# Antibody substitutions at a helix and strand edge of a thiamine-binding domain

The target was a thiamine-binding protein domain-containing protein from Methanomassiliicoccales, possibly represented by a single domain.

Target sequence: MNVIAEFTIIPVGVGESISPYVAECLKIVRTSGLRHELTATCTIVEGELDEVMRTILECHRKVRSMSPRVVTSIRIDDREGESDAIERKVSSVEEKAR

Starting antibody Fv: VH: EVQLQESGPGLVKPSETLSLTCTVSGDFKSQSFRNWIRQPPGRALEWMGYINYNGETEYSLSLRSRITISRDTSKNQYSLRLSSVTAADTAMYYCALMQSRRTPKEYWGQGTTVTVSS VL: DIVLTQSPSSLSASVGDRVTITCRASESLTSDFYNYLHWFQQKPGKAPKLLIYLADKLHSGVPSRFSGSGSGTDFTLTISSLQPEDFATYYCQQTYDPPFTFGQGTKLEIK

The site comprised two helical stretches, E24–S32 and E51–K62, the G33–L34 loop and the strand residues R35 and H36. All structures and binding outcomes here came from computation, and none was measured. Antibody residues carry H: or L: and are numbered sequentially along each chain; unprefixed residues are the target's. Each round was compared with the incumbent, the best design so far. The starting antibody had no reliable pose.

## CDR-H2 and the other loops

Round 1, H:N54A+L:D32Q, scored below the starting antibody. Neither design docked convincingly, so contacts could not explain the decline.

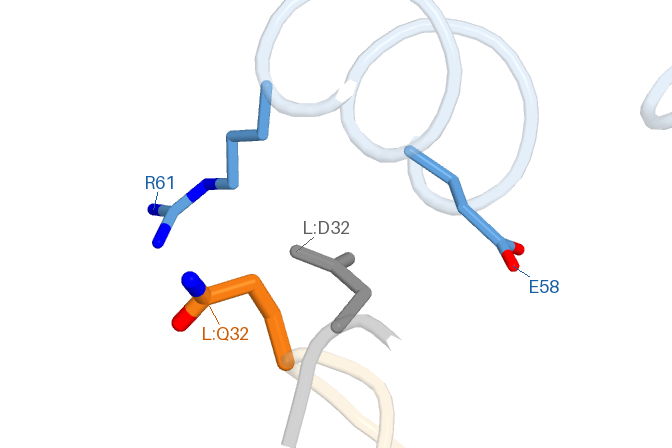
L:D32Q with target E58 and R61; close-ups show old side chains in gray, new ones in orange and target residues in blue. These views use one predicted model apiece and draw its polar contacts as dashes; some don't hold up in repeat predictions, and the text doesn't count them.

In round 2, H:Y53F scored level with the start. The phenylalanine, lacking tyrosine's hydroxyl, lay against R35, but this brought no advantage and was not retained.

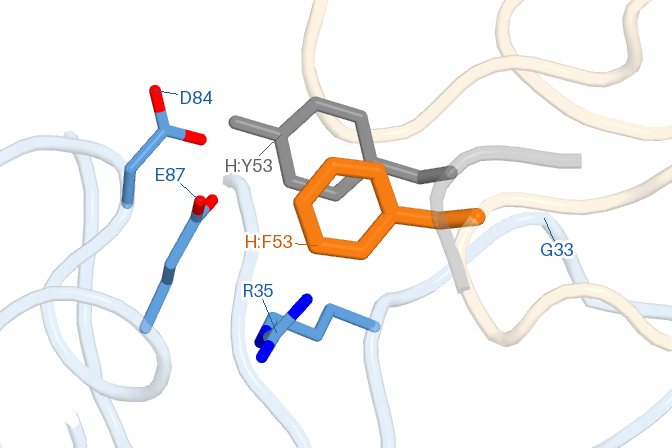
H:Y53F with target G33, R35, D84 and E87.

H:R101E+H:R102L, in round 3, was expected to be a weaker binder. It removed positive charge from CDR-H3, but the pose remained too uncertain to show why it suffered.

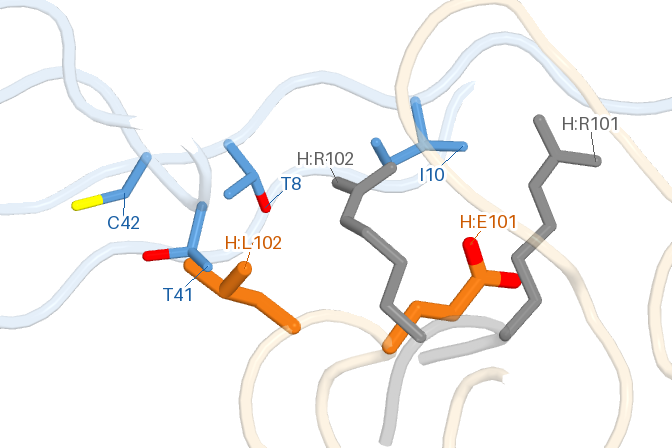
H:R101E+H:R102L with target T8, I10, T41 and C42, the old binder overlaid on the new pose.

Round 4 tested H:N54Q, which scored above the start and became the incumbent. In the now credible pose, glutamine packed against R35 and H36 and hydrogen-bonded to the H36 backbone. Its extra methylene probably helped the amide reach the strand.

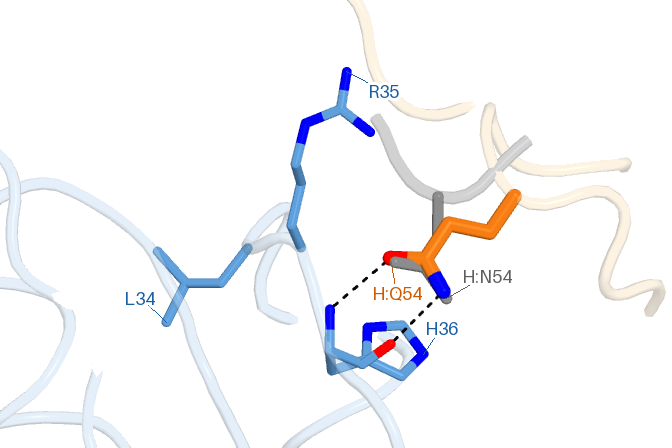
H:N54Q with target L34, R35 and H36.

H:Q54L+H:E56Y+L:D32H scored far below the incumbent in round 5, with no dependable pose. It removed the glutamine amide and the acids pairing H:E56 with R30 and L:D32 with R61. Any of these losses could have contributed.

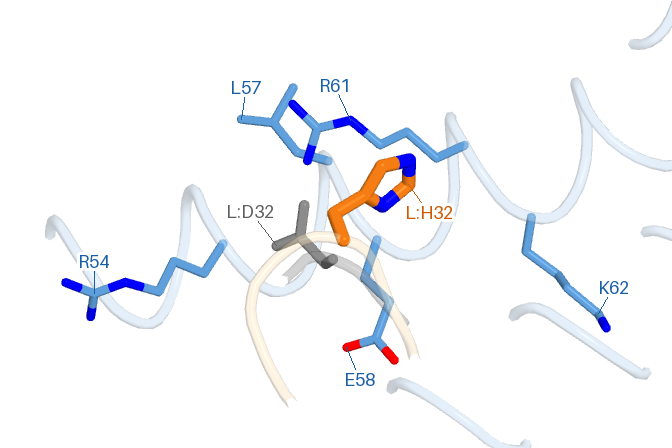
L:D32H with target R54, L57, E58, R61 and K62, the variant overlaid on the earlier pose.

Round 6, H:Q54T alone, was also expected to be a much weaker binder, and docking again became uncertain. Threonine is polar but short and branched, suggesting that bonding to H36 required reach as well as polarity.

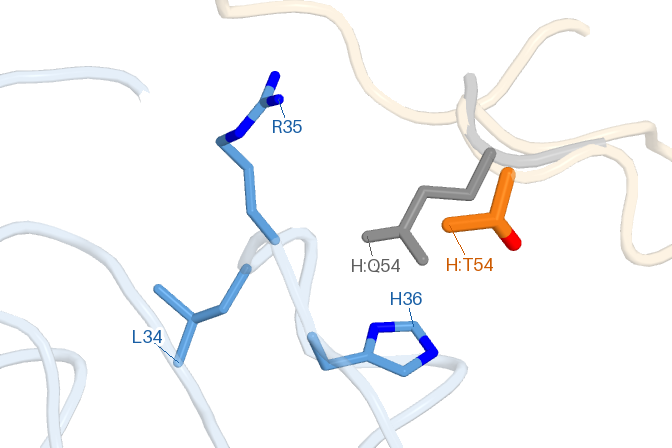
H:Q54T with target L34, R35 and H36.

## The light-chain loops and CDR-H1

In round 7, L:D32E+L:Y96D+L:P98Y scored about the same as the incumbent and was set aside. Glutamate preserved the R61 salt bridge, position L:96 lost only a glancing contact with K62, and L:Y98 kept the T31 packing while bonding to the R30 backbone. L:F33 also reached L57, without net benefit.

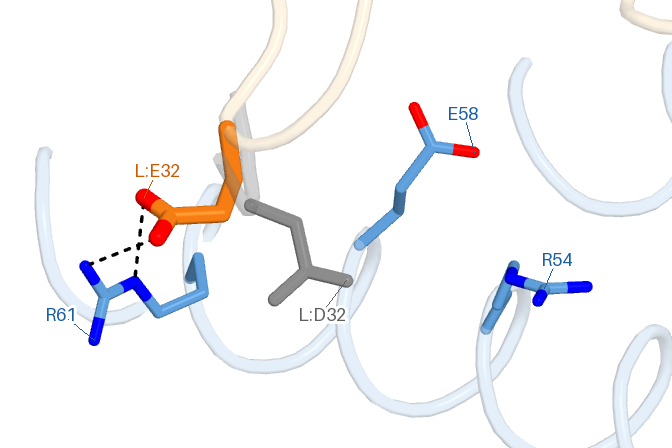
L:D32E with target R54, E58 and R61.

H:Q31R made no appreciable difference in round 8 and was not kept. Glutamine had no persistent contact, whereas arginine formed a salt bridge with D84 and lay against R35. Repulsion from R35 may have offset the new pairing.

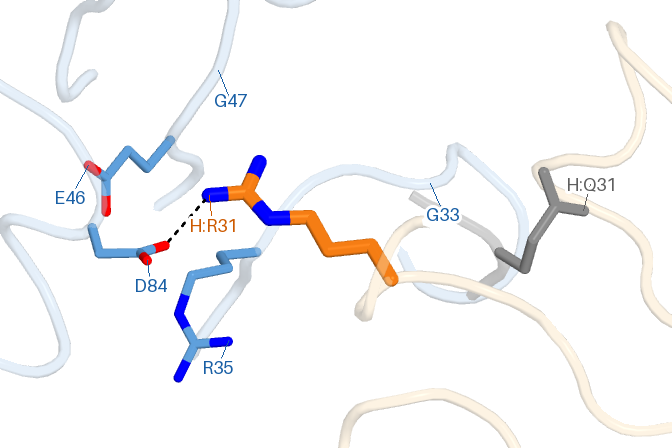
H:Q31R with target G33, R35, E46, G47 and D84, the old binder overlaid on the new pose.

Round 9, L:P98V, scored alongside the incumbent, which stayed. Valine gave up proline's packing on T31, while H:Q54 gained a hydrogen bond to H36. The proline contact therefore seemed dispensable.

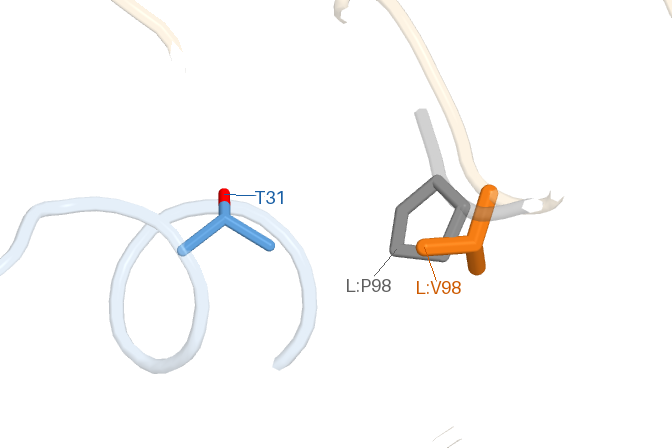
L:P98V with target T31.

## The heavy-chain loops around T31 and G33

H:Y53F+H:S100P, in round 10, was expected to be a stronger binder and became the incumbent. Phenylalanine surrendered tyrosine's hydrogen bonds to the L34 and R35 backbone but packed across G33–R35. Proline rested on T31, where serine had only grazed T31–G33, and may have stiffened CDR-H3. Other polar contacts, including the H:R102–E58 salt bridge, were lost. H:Y53F had been neutral on a different background, so credit could not be divided.

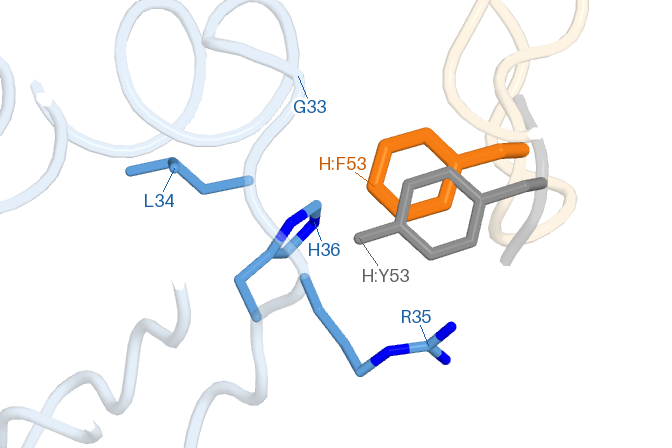
H:Y53F with target G33, L34, R35 and H36.

In round 11, H:R102P+L:D32L scored on a par with the incumbent and was dropped. Proline still touched E51 without arginine's salt bridge, and leucine exchanged the R61 salt bridge for packing on L57 and R61. H:R101 took over the pairing with E51, possibly compensating.

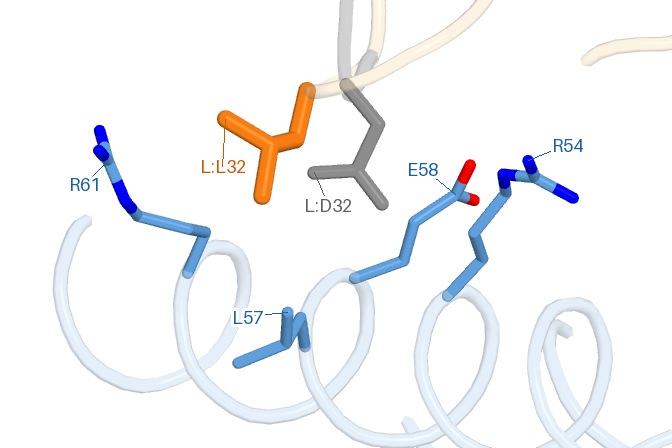
L:D32L with target R54, L57, E58 and R61.

Round 12 brought H:F33L, which scored above the incumbent and replaced it. Phenylalanine had contacted R30 and T31; leucine touched only T31. H:Y50 now also packed there, and H:R101 formed a backbone-to-backbone hydrogen bond with T31 in place of its earlier bond. The smaller side chain may have let neighbouring loops settle around the helix end.

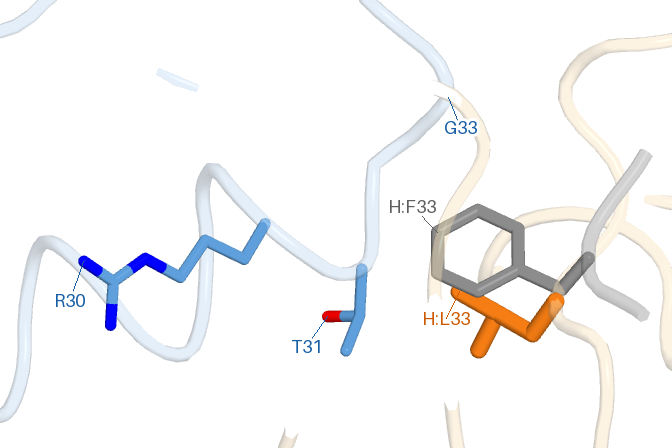
H:F33L with target R30, T31 and G33.

H:L33P+H:N52H+L:Y96I scored far below the incumbent in round 13. Proline lost the T31 contact, although histidine kept asparagine's bond to the R30 backbone and added packing on R30 and H36. Position L:96 lost its marginal touch on K62, and H:F53 and H:E56 lost packing on G33 and H36, respectively. Distortion of the heavy-chain loops was plausible, but no substitution was isolated.

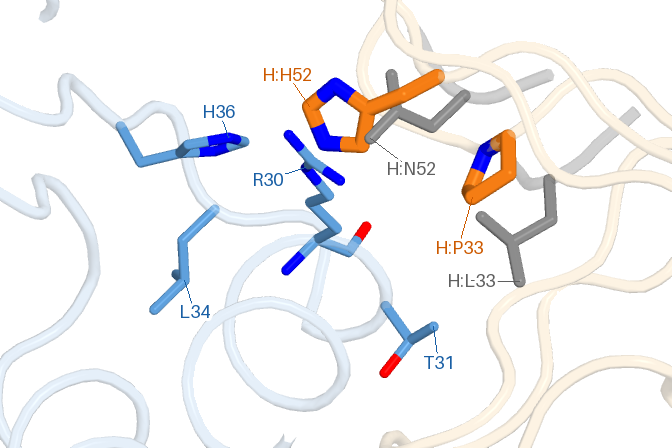
H:L33P+H:N52H with target R30, T31, L34 and H36.

Round 14, H:R101G, was expected to be a far weaker binder. Arginine's packing and salt bridge with E58 vanished, the backbone bond shifted from T31 to S32, and H:R102 lost its links to E51 and T55. Both the missing charge and glycine's flexibility could have unsettled the loop.

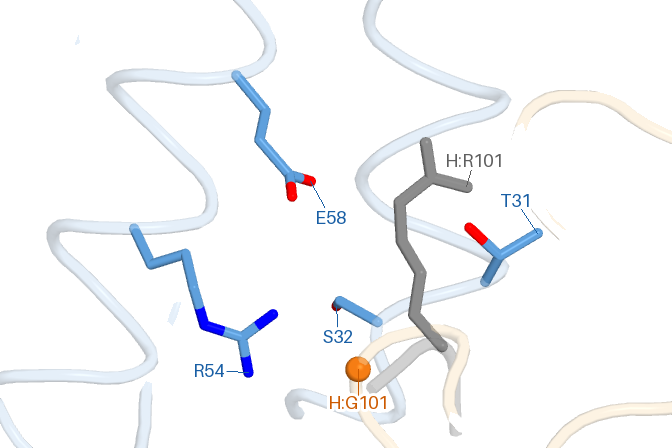
H:R101G with target T31, S32, R54 and E58.

## CDR-H3 and the surrounding polar contacts

In round 15, H:E56Y+L:Y36F+L:Y96K scored far below the incumbent and had no trustworthy pose. The light-chain tyrosines had only brushed E58 and K62, whereas H:E56 had paired with R30 and hydrogen-bonded to H36. As in round 5, losing this acid was a plausible but unisolated cause.

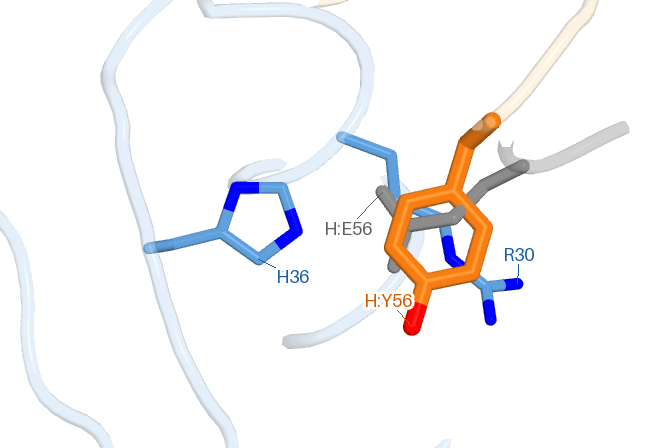
H:E56Y with target R30 and H36.

With H:P100M, round 16 was expected to be a much weaker binder. Proline had packed against S32 and G33, but methionine scarcely reached T31, and the H:R101 backbone bond to T31 disappeared. A long, flexible side chain apparently suited this spot poorly.

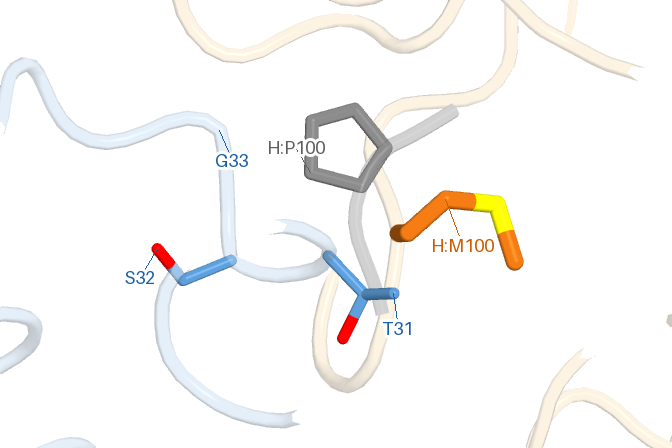
H:P100M with target T31, S32 and G33.

Round 17, H:Q31R+H:E58D+L:D32I, scored above the incumbent and was carried forward. H:R31 packed on G33 as glutamine had, position H:58 still made no lasting contact, and isoleucine replaced the R61 salt bridge with packing. H:R101 gained contact with I28 and traded its backbone bond to T31 for another hydrogen bond to that residue. The contacts did not identify which substitution helped.

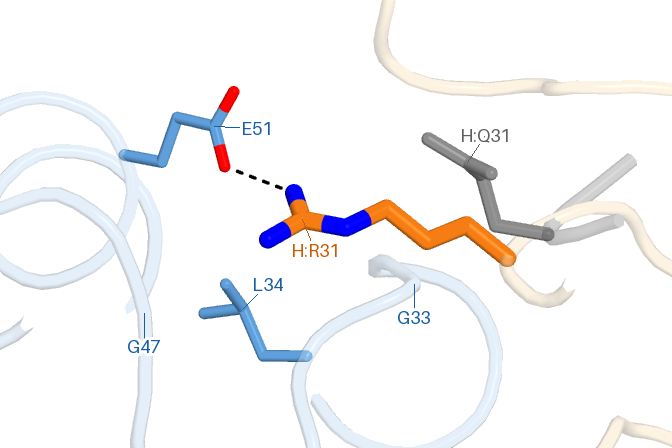
H:Q31R with target G33, L34, G47 and E51.

H:R102F, in round 18, scored about even with the incumbent and was not adopted. The ring packed on R54, T55 and E58, perhaps making up for arginine's lost salt bridge with E51.

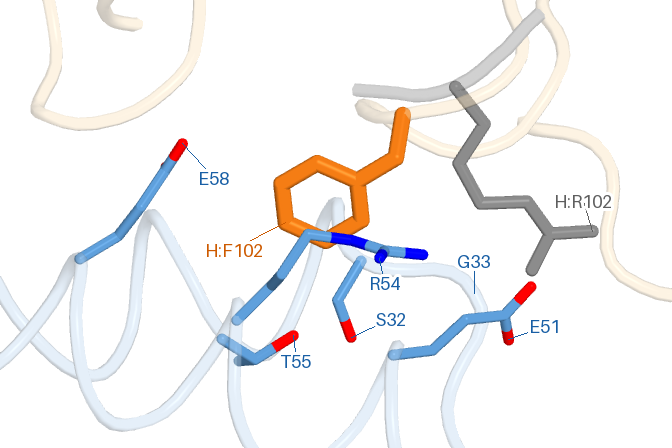
H:R102F with target S32, G33, E51, R54, T55 and E58.

## The whole interface

The best design came from round 17 and carried H:Q31R+H:F33L+H:Y53F+H:N54Q+H:E58D+H:S100P+L:D32I. It scored far above the start, with a confidently predicted interface.

Final sequence: VH: EVQLQESGPGLVKPSETLSLTCTVSGDFKSRSLRNWIRQPPGRALEWMGYINFQGETDYSLSLRSRITISRDTSKNQYSLRLSSVTAADTAMYYCALMQPRRTPKEYWGQGTTVTVSS VL: DIVLTQSPSSLSASVGDRVTITCRASESLTSIFYNYLHWFQQKPGKAPKLLIYLADKLHSGVPSRFSGSGSGTDFTLTISSLQPEDFATYYCQQTYDPPFTFGQGTKLEIK

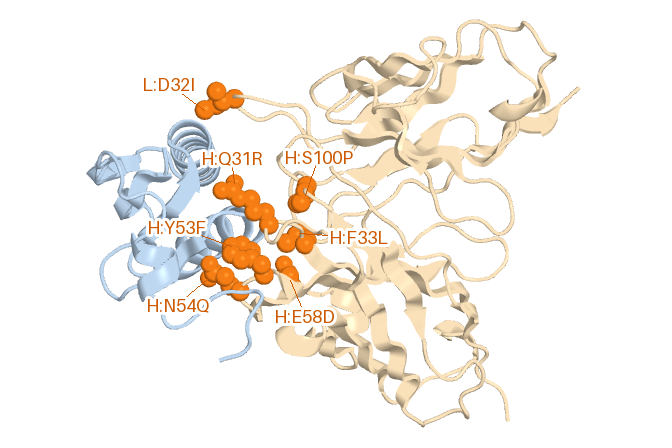
The final complex, with the target pale blue, the binder pale orange and side chains differing from the start as orange spheres.

Along the strand, the predictions favored a long amide at H:54 bonding to H36, with an aromatic H:53 over G33–R35. They supported keeping an acid at H:56 for R30 and H36, although it was replaced only in combinations. Around T31 they favored compact packing from leucine at H:33 and proline at H:100, joined by H:Y50 and L:F100.

At E58, the predictions favored arginine at H:101, accompanied by hydrogen bonds from L:S31 and L:Y36, while L:F33 covered R54, L57 and E58. Positions H:102 and L:32 tolerated either charged or hydrophobic side chains. The clearest substitutions to avoid were threonine at H:54, methionine at H:100 and glycine at H:101, each of which alone sharply weakened predicted binding.